# Designing a nanobody against a CdiI immunity protein

The target, a CdiI immunity protein domain-containing protein from Gammaproteobacteria: MKDFINIHDYIISSEIVGDWDGQEEEVTDRINSMIHQAYNMFPEDVSTESAEKLFDELWAAVAGQEFVIEAEYDELESWLDTFVRQKLDEIEYD

The starting nanobody: QVQLQESGGGLVQAGGSLRLSCAASGSLFNVRWMGWYRQAPGKEREFVAAIFSDGSTLYADSVKGRFTISRDNAKNTVYLQMNSLKPEDTAVYYCAVFILLGGLYLYWGQGTQVTVSS

A model of the two together, with the target as the first chain:
Amino acid sequence: MKDFINIHDYIISSEIVGDWDGQEEEVTDRINSMIHQAYNMFPEDVSTESAEKLFDELWAAVAGQEFVIEAEYDELESWLDTFVRQKLDEIEYD
Amino acid sequence: QVQLQESGGGLVQAGGSLRLSCAASGSLFNVRWMGWYRQAPGKEREFVAAIFSDGSTLYADSVKGRFTISRDNAKNTVYLQMNSLKPEDTAVYYCAVFILLGGLYLYWGQGTQVTVSS
Repeated sequence: MKDFINIHDYIISSEIVGDWDGQEEEVTDRINSMIHQAYNMFPEDVSTESAEKLFDELWAAVAGQEFVIEAEYDELESWLDTFVRQKLDEIEYD
Repeated sequence: QVQLQESGGGLVQAGGSLRLSCAASGSLFNVRWMGWYRQAPGKEREFVAAIFSDGSTLYADSVKGRFTISRDNAKNTVYLQMNSLKPEDTAVYYCAVFILLGGLYLYWGQGTQVTVSS
């Protein structure tokens, strides 16, 4: 088992997502699902630096954004799949 | 605890420029990125720009080529240079700081108003 990052550092609680007018657990569950999906898409040899950068960019893209709660689950999953594939493609030629 | 203080907002004519500043203070350990978001009345908050710890940047498509984000690491201050401003850029602009230290922490500023008149 190879851990290029500690995924537990990225799993969040509802207190972290801010005020979502009672939807904090749903937003939390959706973000944590996205973190797990991205983690599972990483190749085993991805560097810690590259994985952390992808998570940093993911958070910048979703911070405070209502599409996280408003999208259907399959739409969110598809958006994330595209995001992660694009970012992984950017690092393959380095 | 992290405090963010935005400044530099105001009223400007279309085609003009403004420079926003955000000074961060407090427990600034392992800052992953600092960025700018904006929210116009009746609209959702949207991403504008971010600068990451490695110095790389990310911009929303609507501002690419017009806005430039930069950071002064010694002052823990992030800047947003806004050129070629349009009425649709009118919004409250919020600074954000993202920290990873035994967990994720996202801090927001109070916002600064930018108004672009036609």

All structures and binding outcomes here were computed, and none was measured. Residues are numbered sequentially along each chain, not by an antibody scheme.

The site was largely helical. Its central stretch ran from the target's charged E52, K53, D56 and E57 to the nonpolar W59, A60 and A63, with D9, Y10, I12 and I16 nearby. At the start, the binder's CDR1 and CDR2 loops lay along that stretch, CDR3 reached toward the target's Y10 and W59, and the framework met the region from A60 to E70.

## L58→S + L100→R

The variant L58→S + L100→R was predicted to boost binding, and it became the running best. In CDR3, L100 had packed against the target's D9 and Y10. Arginine kept the Y10 packing, hydrogen-bonded to that residue and formed a salt bridge with the target's E52, plausibly a better match for this acidic surface. Position 58 in CDR2 made no steady contact as either residue, although its effect could not be separated out.

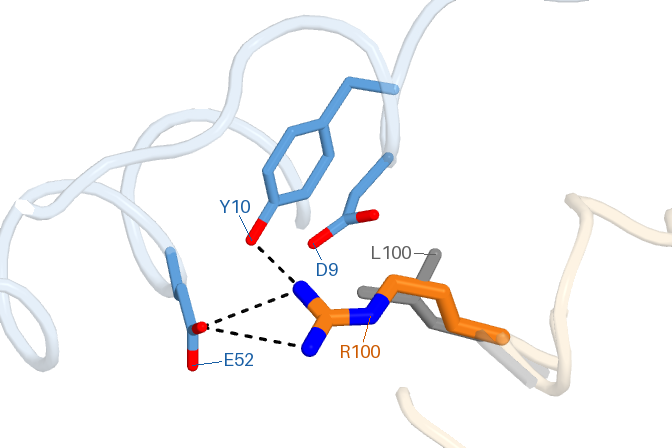
L100→R beside the target's D9, Y10 and E52, with the old side chain in gray, the new one in orange and target residues in blue. Only one of the repeated predictions is pictured each time, with dashes for its possible hydrogen bonds; the text follows the consensus of the predictions, so the two can differ.

## F52→Y + S56→A + F98→K

With F52→Y + S56→A + F98→K, predicted binding was much weaker, and the variant was dropped. No reliable pose emerged, so only the old contacts offered clues. In CDR2, F52 had rested on the target's D56, E57 and A60, and S56 had hydrogen-bonded to its K53. In CDR3, F98 had lain against the target's W59, a nonpolar setting that may have suited lysine poorly.

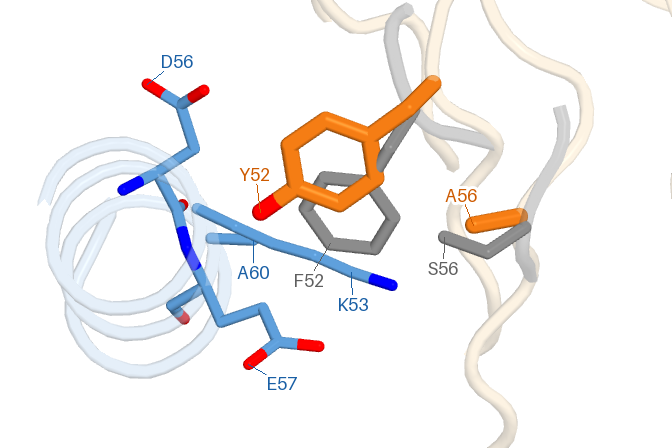
F52→Y + S56→A laid onto the earlier design's pose, near the target's K53, D56, E57 and A60.

## D54→S + R100→Y + Y105→F

D54→S + R100→Y + Y105→F was expected to be a weaker binder and was not kept. Serine at CDR2 position 54 lost the salt bridge to the target's K53, and the binder's S56 also let go of that lysine. Y100 hydrogen-bonded to and packed on the target's D9, giving up Y10 and E52. Position 105 in CDR3 only grazed the target's I16 either way, so the lost charge pairs seemed the likelier cause.

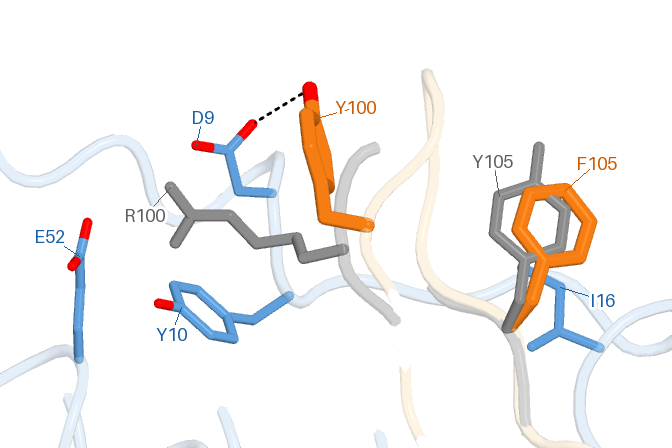
R100→Y + Y105→F with the target's D9, Y10, I16 and E52.

## W33→L + F98→V

The pair W33→L + F98→V was predicted to diminish binding sharply, leaving the running best unchanged. In CDR1, W33 had covered the target's D56, W59 and A60 and hydrogen-bonded to the D56 backbone. Leucine, which has no side-chain donor, reached only A60, while V98 lost hold of the target's W59. The smaller side chains probably left the nonpolar center underfilled.

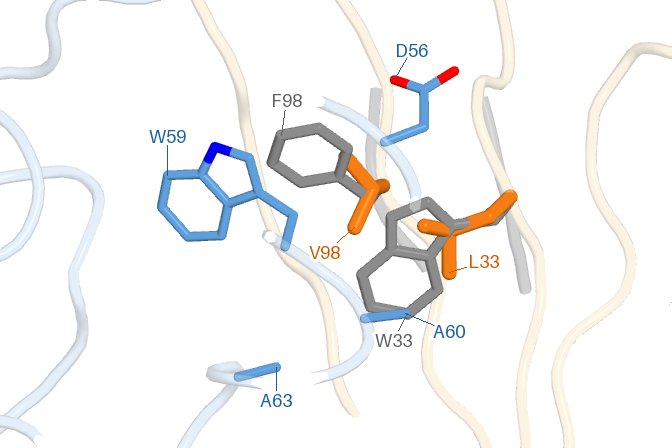
W33→L + F98→V with the target's D56, W59, A60 and A63.

## A50→P + S56→R + L104→Y

Predicted binding was stronger with A50→P + S56→R + L104→Y, and all three were carried forward. In CDR2, proline packed on the target's A60, which alanine had only brushed, and R56 exchanged serine's hydrogen bond to K53 for a salt bridge with the target's E57. In CDR3, Y104 met the target's Y10, I12 and W59, as leucine had. The binder's F47 settled on A60, while R100 lost its hydrogen bond to Y10. Closer packing and the new charge pair may both have helped.

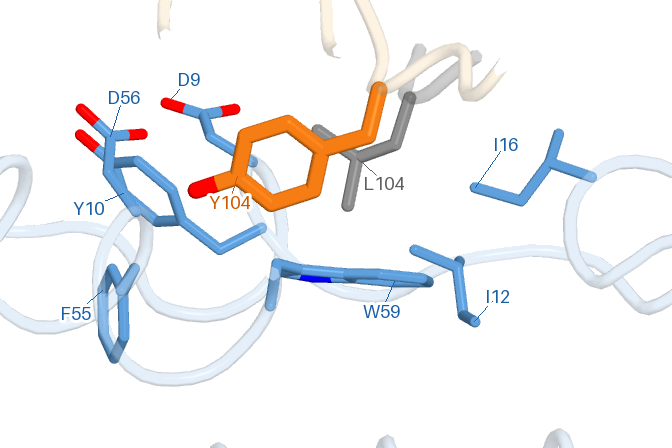
L104→Y among the target's D9, Y10, I12, I16, F55, D56 and W59.

## F52→I + F98→I + Y104→F

The variant F52→I + F98→I + Y104→F was expected to be a far weaker binder and was discarded. It could not be placed on the target with confidence. Branched isoleucines may have been poor substitutes for the flat rings that lay on the target's D56, E57 and A60 (F52) and W59 (F98). The cost of removing the Y104 hydroxyl remained unknown.

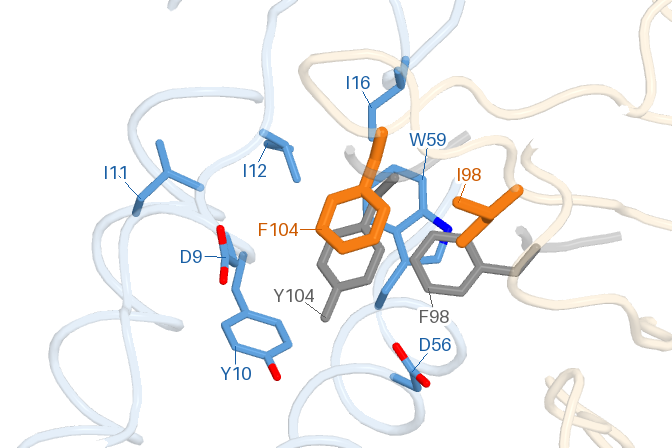
Y104→F + F98→I with the target's D9, Y10, I11, I12, I16, D56 and W59.

## W33→V + D54→Y + R56→Y

W33→V + D54→Y + R56→Y gave much weaker predicted binding, so the running best stood. Valine merely skimmed the target's D56 and A60, without tryptophan's backbone hydrogen bond or W59 packing. Y54 packed on the target's K53 and hydrogen-bonded to E57, and Y56 packed on E57, but neither could form a salt bridge. New contacts from the binder's F98 and R100 apparently did not compensate.

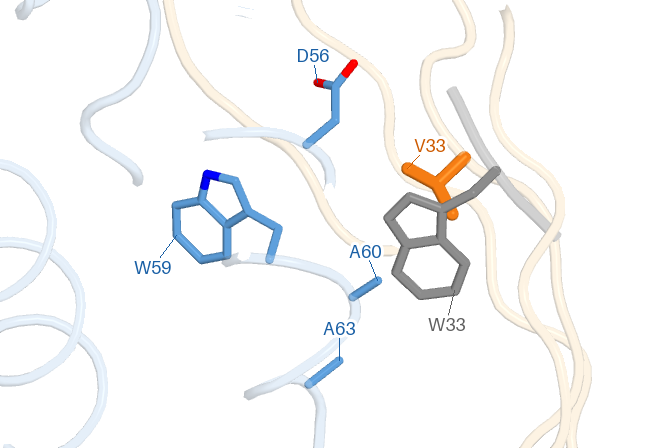
W33→V facing the target's D56, W59, A60 and A63.

## D54→E + R100→E + G102→F

Together, D54→E + R100→E + G102→F were predicted to diminish binding and were set aside. E54 kept its charge but lost the salt bridge to the target's K53. R100 had by now been hydrogen-bonding to the target's D9 backbone and packing on Y10; glutamate made no steady contact, perhaps repelled by nearby acids. F102 in CDR3 found no partner, and the binder's Y104 slipped off the target's I12 and W59.

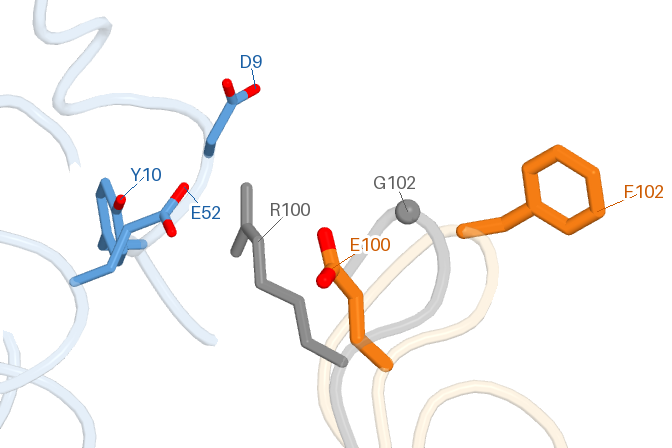
R100→E + G102→F near the target's D9, Y10 and E52.

## L28→I + L101→D + Y105→R

The variant L28→I + L101→D + Y105→R was expected to be a stronger binder and took over as the running best. Neither position 28 in CDR1 nor 101 in CDR3 held the target before or after, and R105 gained only a faint touch on the target's I16. The framework's F47 added a backbone hydrogen bond to the target's Q65. These contacts did not clearly explain the gain.

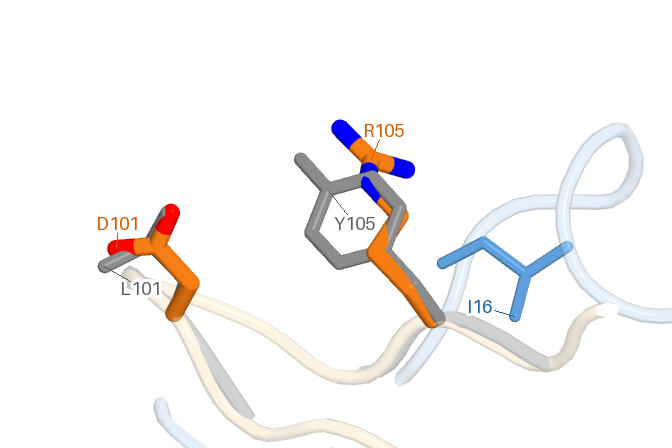
Y105→R + L101→D with the target's I16.

## F52→L + D54→G + L106→W

For F52→L + D54→G + L106→W, predicted binding was far weaker, and nothing was retained. The pose was too uncertain to read. The substitutions removed the ring lying on the target's D56, E57 and A60 and the charge paired with its K53. In CDR3, L106 had only skirted the target's I16, W59 and A63, and tryptophan may not have fitted there.

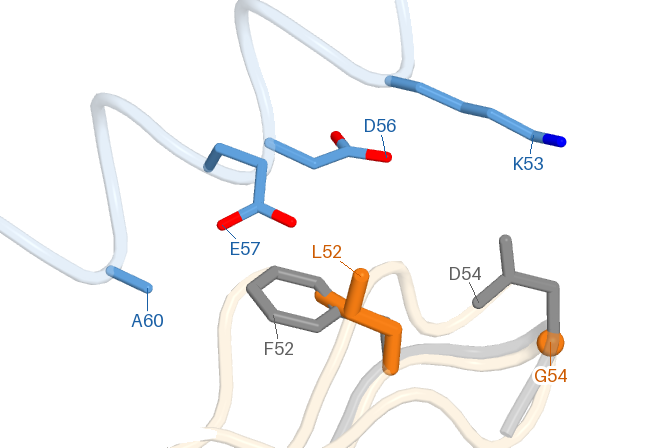
F52→L + D54→G laid onto the earlier design's pose, beside the target's K53, D56, E57 and A60.

## R32→N + R56→Q + Y104→H

R32→N + R56→Q + Y104→H was predicted to diminish binding greatly and was abandoned, with no dependable pose to inspect. R32 in CDR1 had formed salt bridges with the target's E52 and D56, and R56 with its E57. Neutral amides could not replace those pairings, and histidine probably offered less nonpolar surface to the target's Y10, I12 and W59.

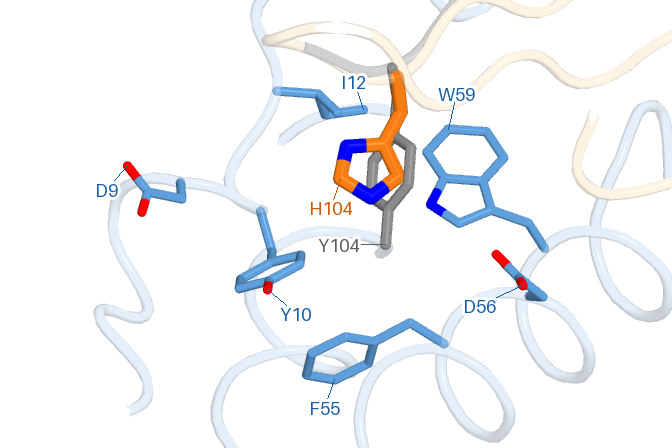
Y104→H laid onto the earlier design's pose, among the target's D9, Y10, I12, F55, D56 and W59.

## D54→E + R100→Y

A much weaker binder was expected from D54→E + R100→Y, which was not adopted. E54 packed on the target's K53 but again formed no salt bridge, suggesting that side-chain length mattered as well as charge. Y100 packed on the target's D9, losing arginine's backbone hydrogen bond and Y10 contact. As in the earlier variant with E54, the binder's Y104 left the target's I12 and W59.

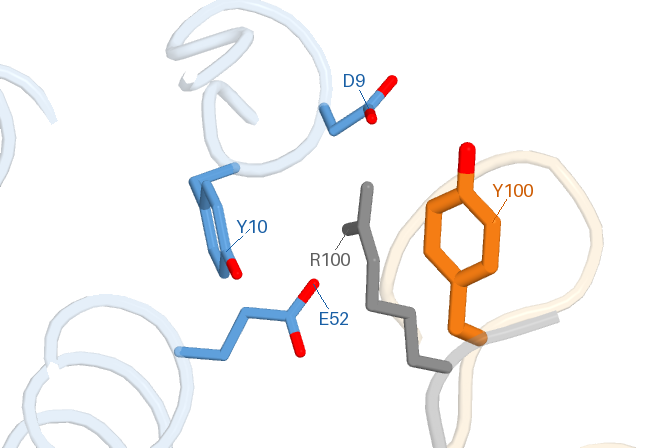
R100→Y near the target's D9, Y10 and E52.

## R56→M + Y104→D

Predicted binding became far weaker with R56→M + Y104→D, and the running best stayed. Methionine packed on the target's K53 in place of the salt bridge to E57. D104 barely reached the target's Y10, I12, I16 and W59, a greasy patch that would be unlikely to welcome a short, charged side chain. The binder's R100 traded its bond to the target's D9 backbone for a salt bridge with D56.

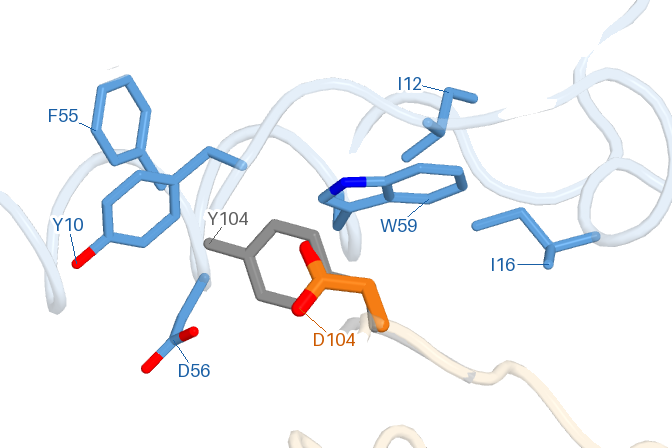
Y104→D among the target's Y10, I12, I16, F55, D56 and W59.

## P50→N + D54→R + Y104→S

The combination P50→N + D54→R + Y104→S was predicted to diminish binding severely and was rejected. Without a trustworthy pose, explanations were tentative. Asparagine put a polar group where proline had packed on the target's A60, arginine brought a like charge toward its K53, and serine was probably too small to span its Y10, I12 and W59.

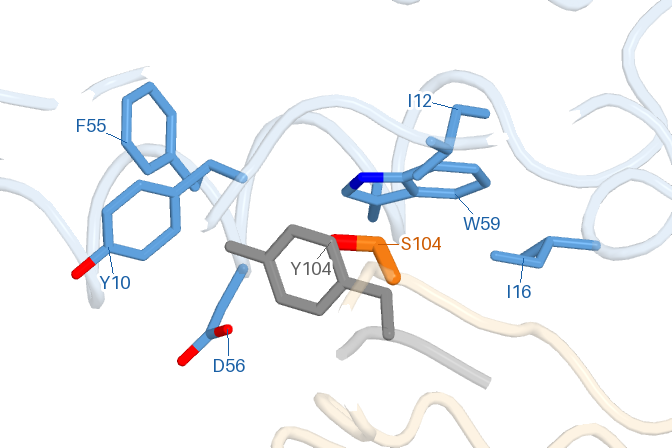
Y104→S laid onto the earlier design's pose, near the target's Y10, I12, I16, F55, D56 and W59.

## W33→F + R56→S

W33→F + R56→S was expected to be a weaker binder and was not carried forward. Phenylalanine still packed on the target's W59 and A60 but lost A63 and D56, including the backbone hydrogen bond. S56 returned to the target's K53, giving up the E57 salt bridge. The loss was milder than in the variants with leucine or valine at 33, consistent with a ring doing part of tryptophan's job, although the accompanying substitutions differed.

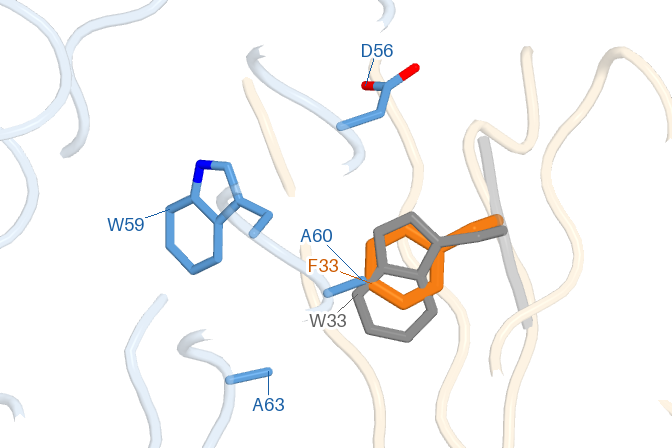
W33→F facing the target's D56, W59, A60 and A63.

## R56→K + F98→P + Y104→M

With R56→K + F98→P + Y104→M, predicted binding was much weaker, and the running best remained. No convincing pose was found. Lysine preserved the charge that had paired with the target's E57, but both CDR3 rings that had packed on its W59 were gone. Proline may also have distorted the base of the loop.

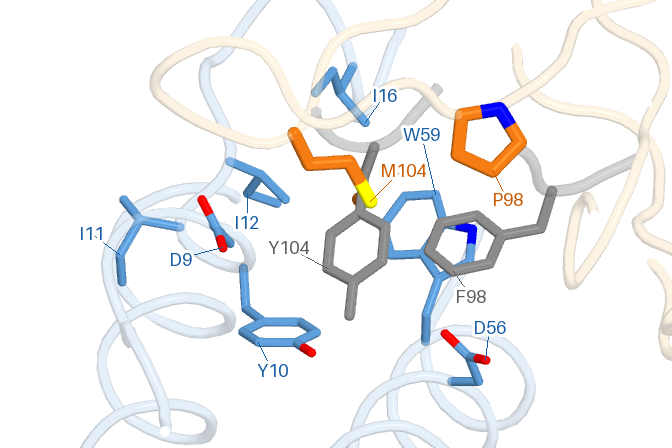
Y104→M + F98→P with the target's D9, Y10, I11, I12, I16, D56 and W59.

## The final design and what the predictions favored

The best design overall: QVQLQESGGGLVQAGGSLRLSCAASGSIFNVRWMGWYRQAPGKEREFVAPIFSDGRTSYADSVKGRFTISRDNAKNTVYLQMNSLKPEDTAVYYCAVFIRDGGYRLYWGQGTQVTVSS

It carried L28→I + A50→P + S56→R + L58→S + L100→R + L101→D + L104→Y + Y105→R. It was expected to be a far stronger binder than the start, and its modelled interface was confident.

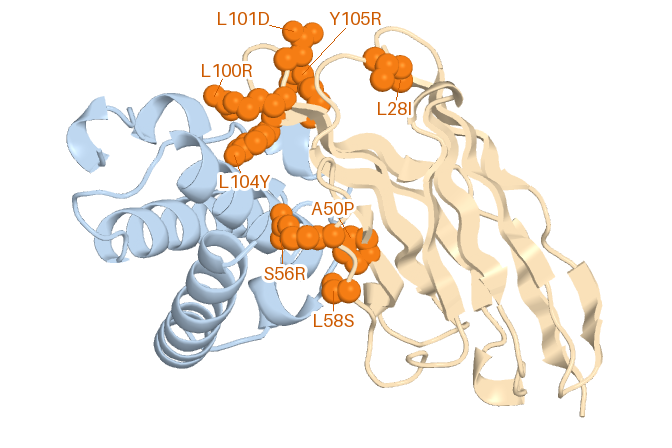
The final complex, with the target in pale blue, the binder in pale orange and side chains that differ from the start as orange spheres.

Because substitutions always came in groups, each positional preference was an inference. The predictions favored large nonpolar side chains over the target's central helix: the binder's W33, with its hydrogen bond to the target backbone, and F52 and F98, with P50 fitting against the target's A60. Binder position 104 seemed to need a bulky residue, such as tyrosine, spanning the target's Y10, I12 and W59. The framework's Y37, R45, F47 and W108 supported the interface along the target's A60 to Q65.

Around that core, the predictions favored matched charges: binder R32 with target E52 and D56, binder D54 with target K53, and binder R56 with target E57, plus binder R100 beside the target's D9 and Y10. They argued against shrinking the aromatic residues, putting small or charged side chains into the nonpolar patches, and neutralizing or reversing those charges, or even lengthening D54 to glutamate.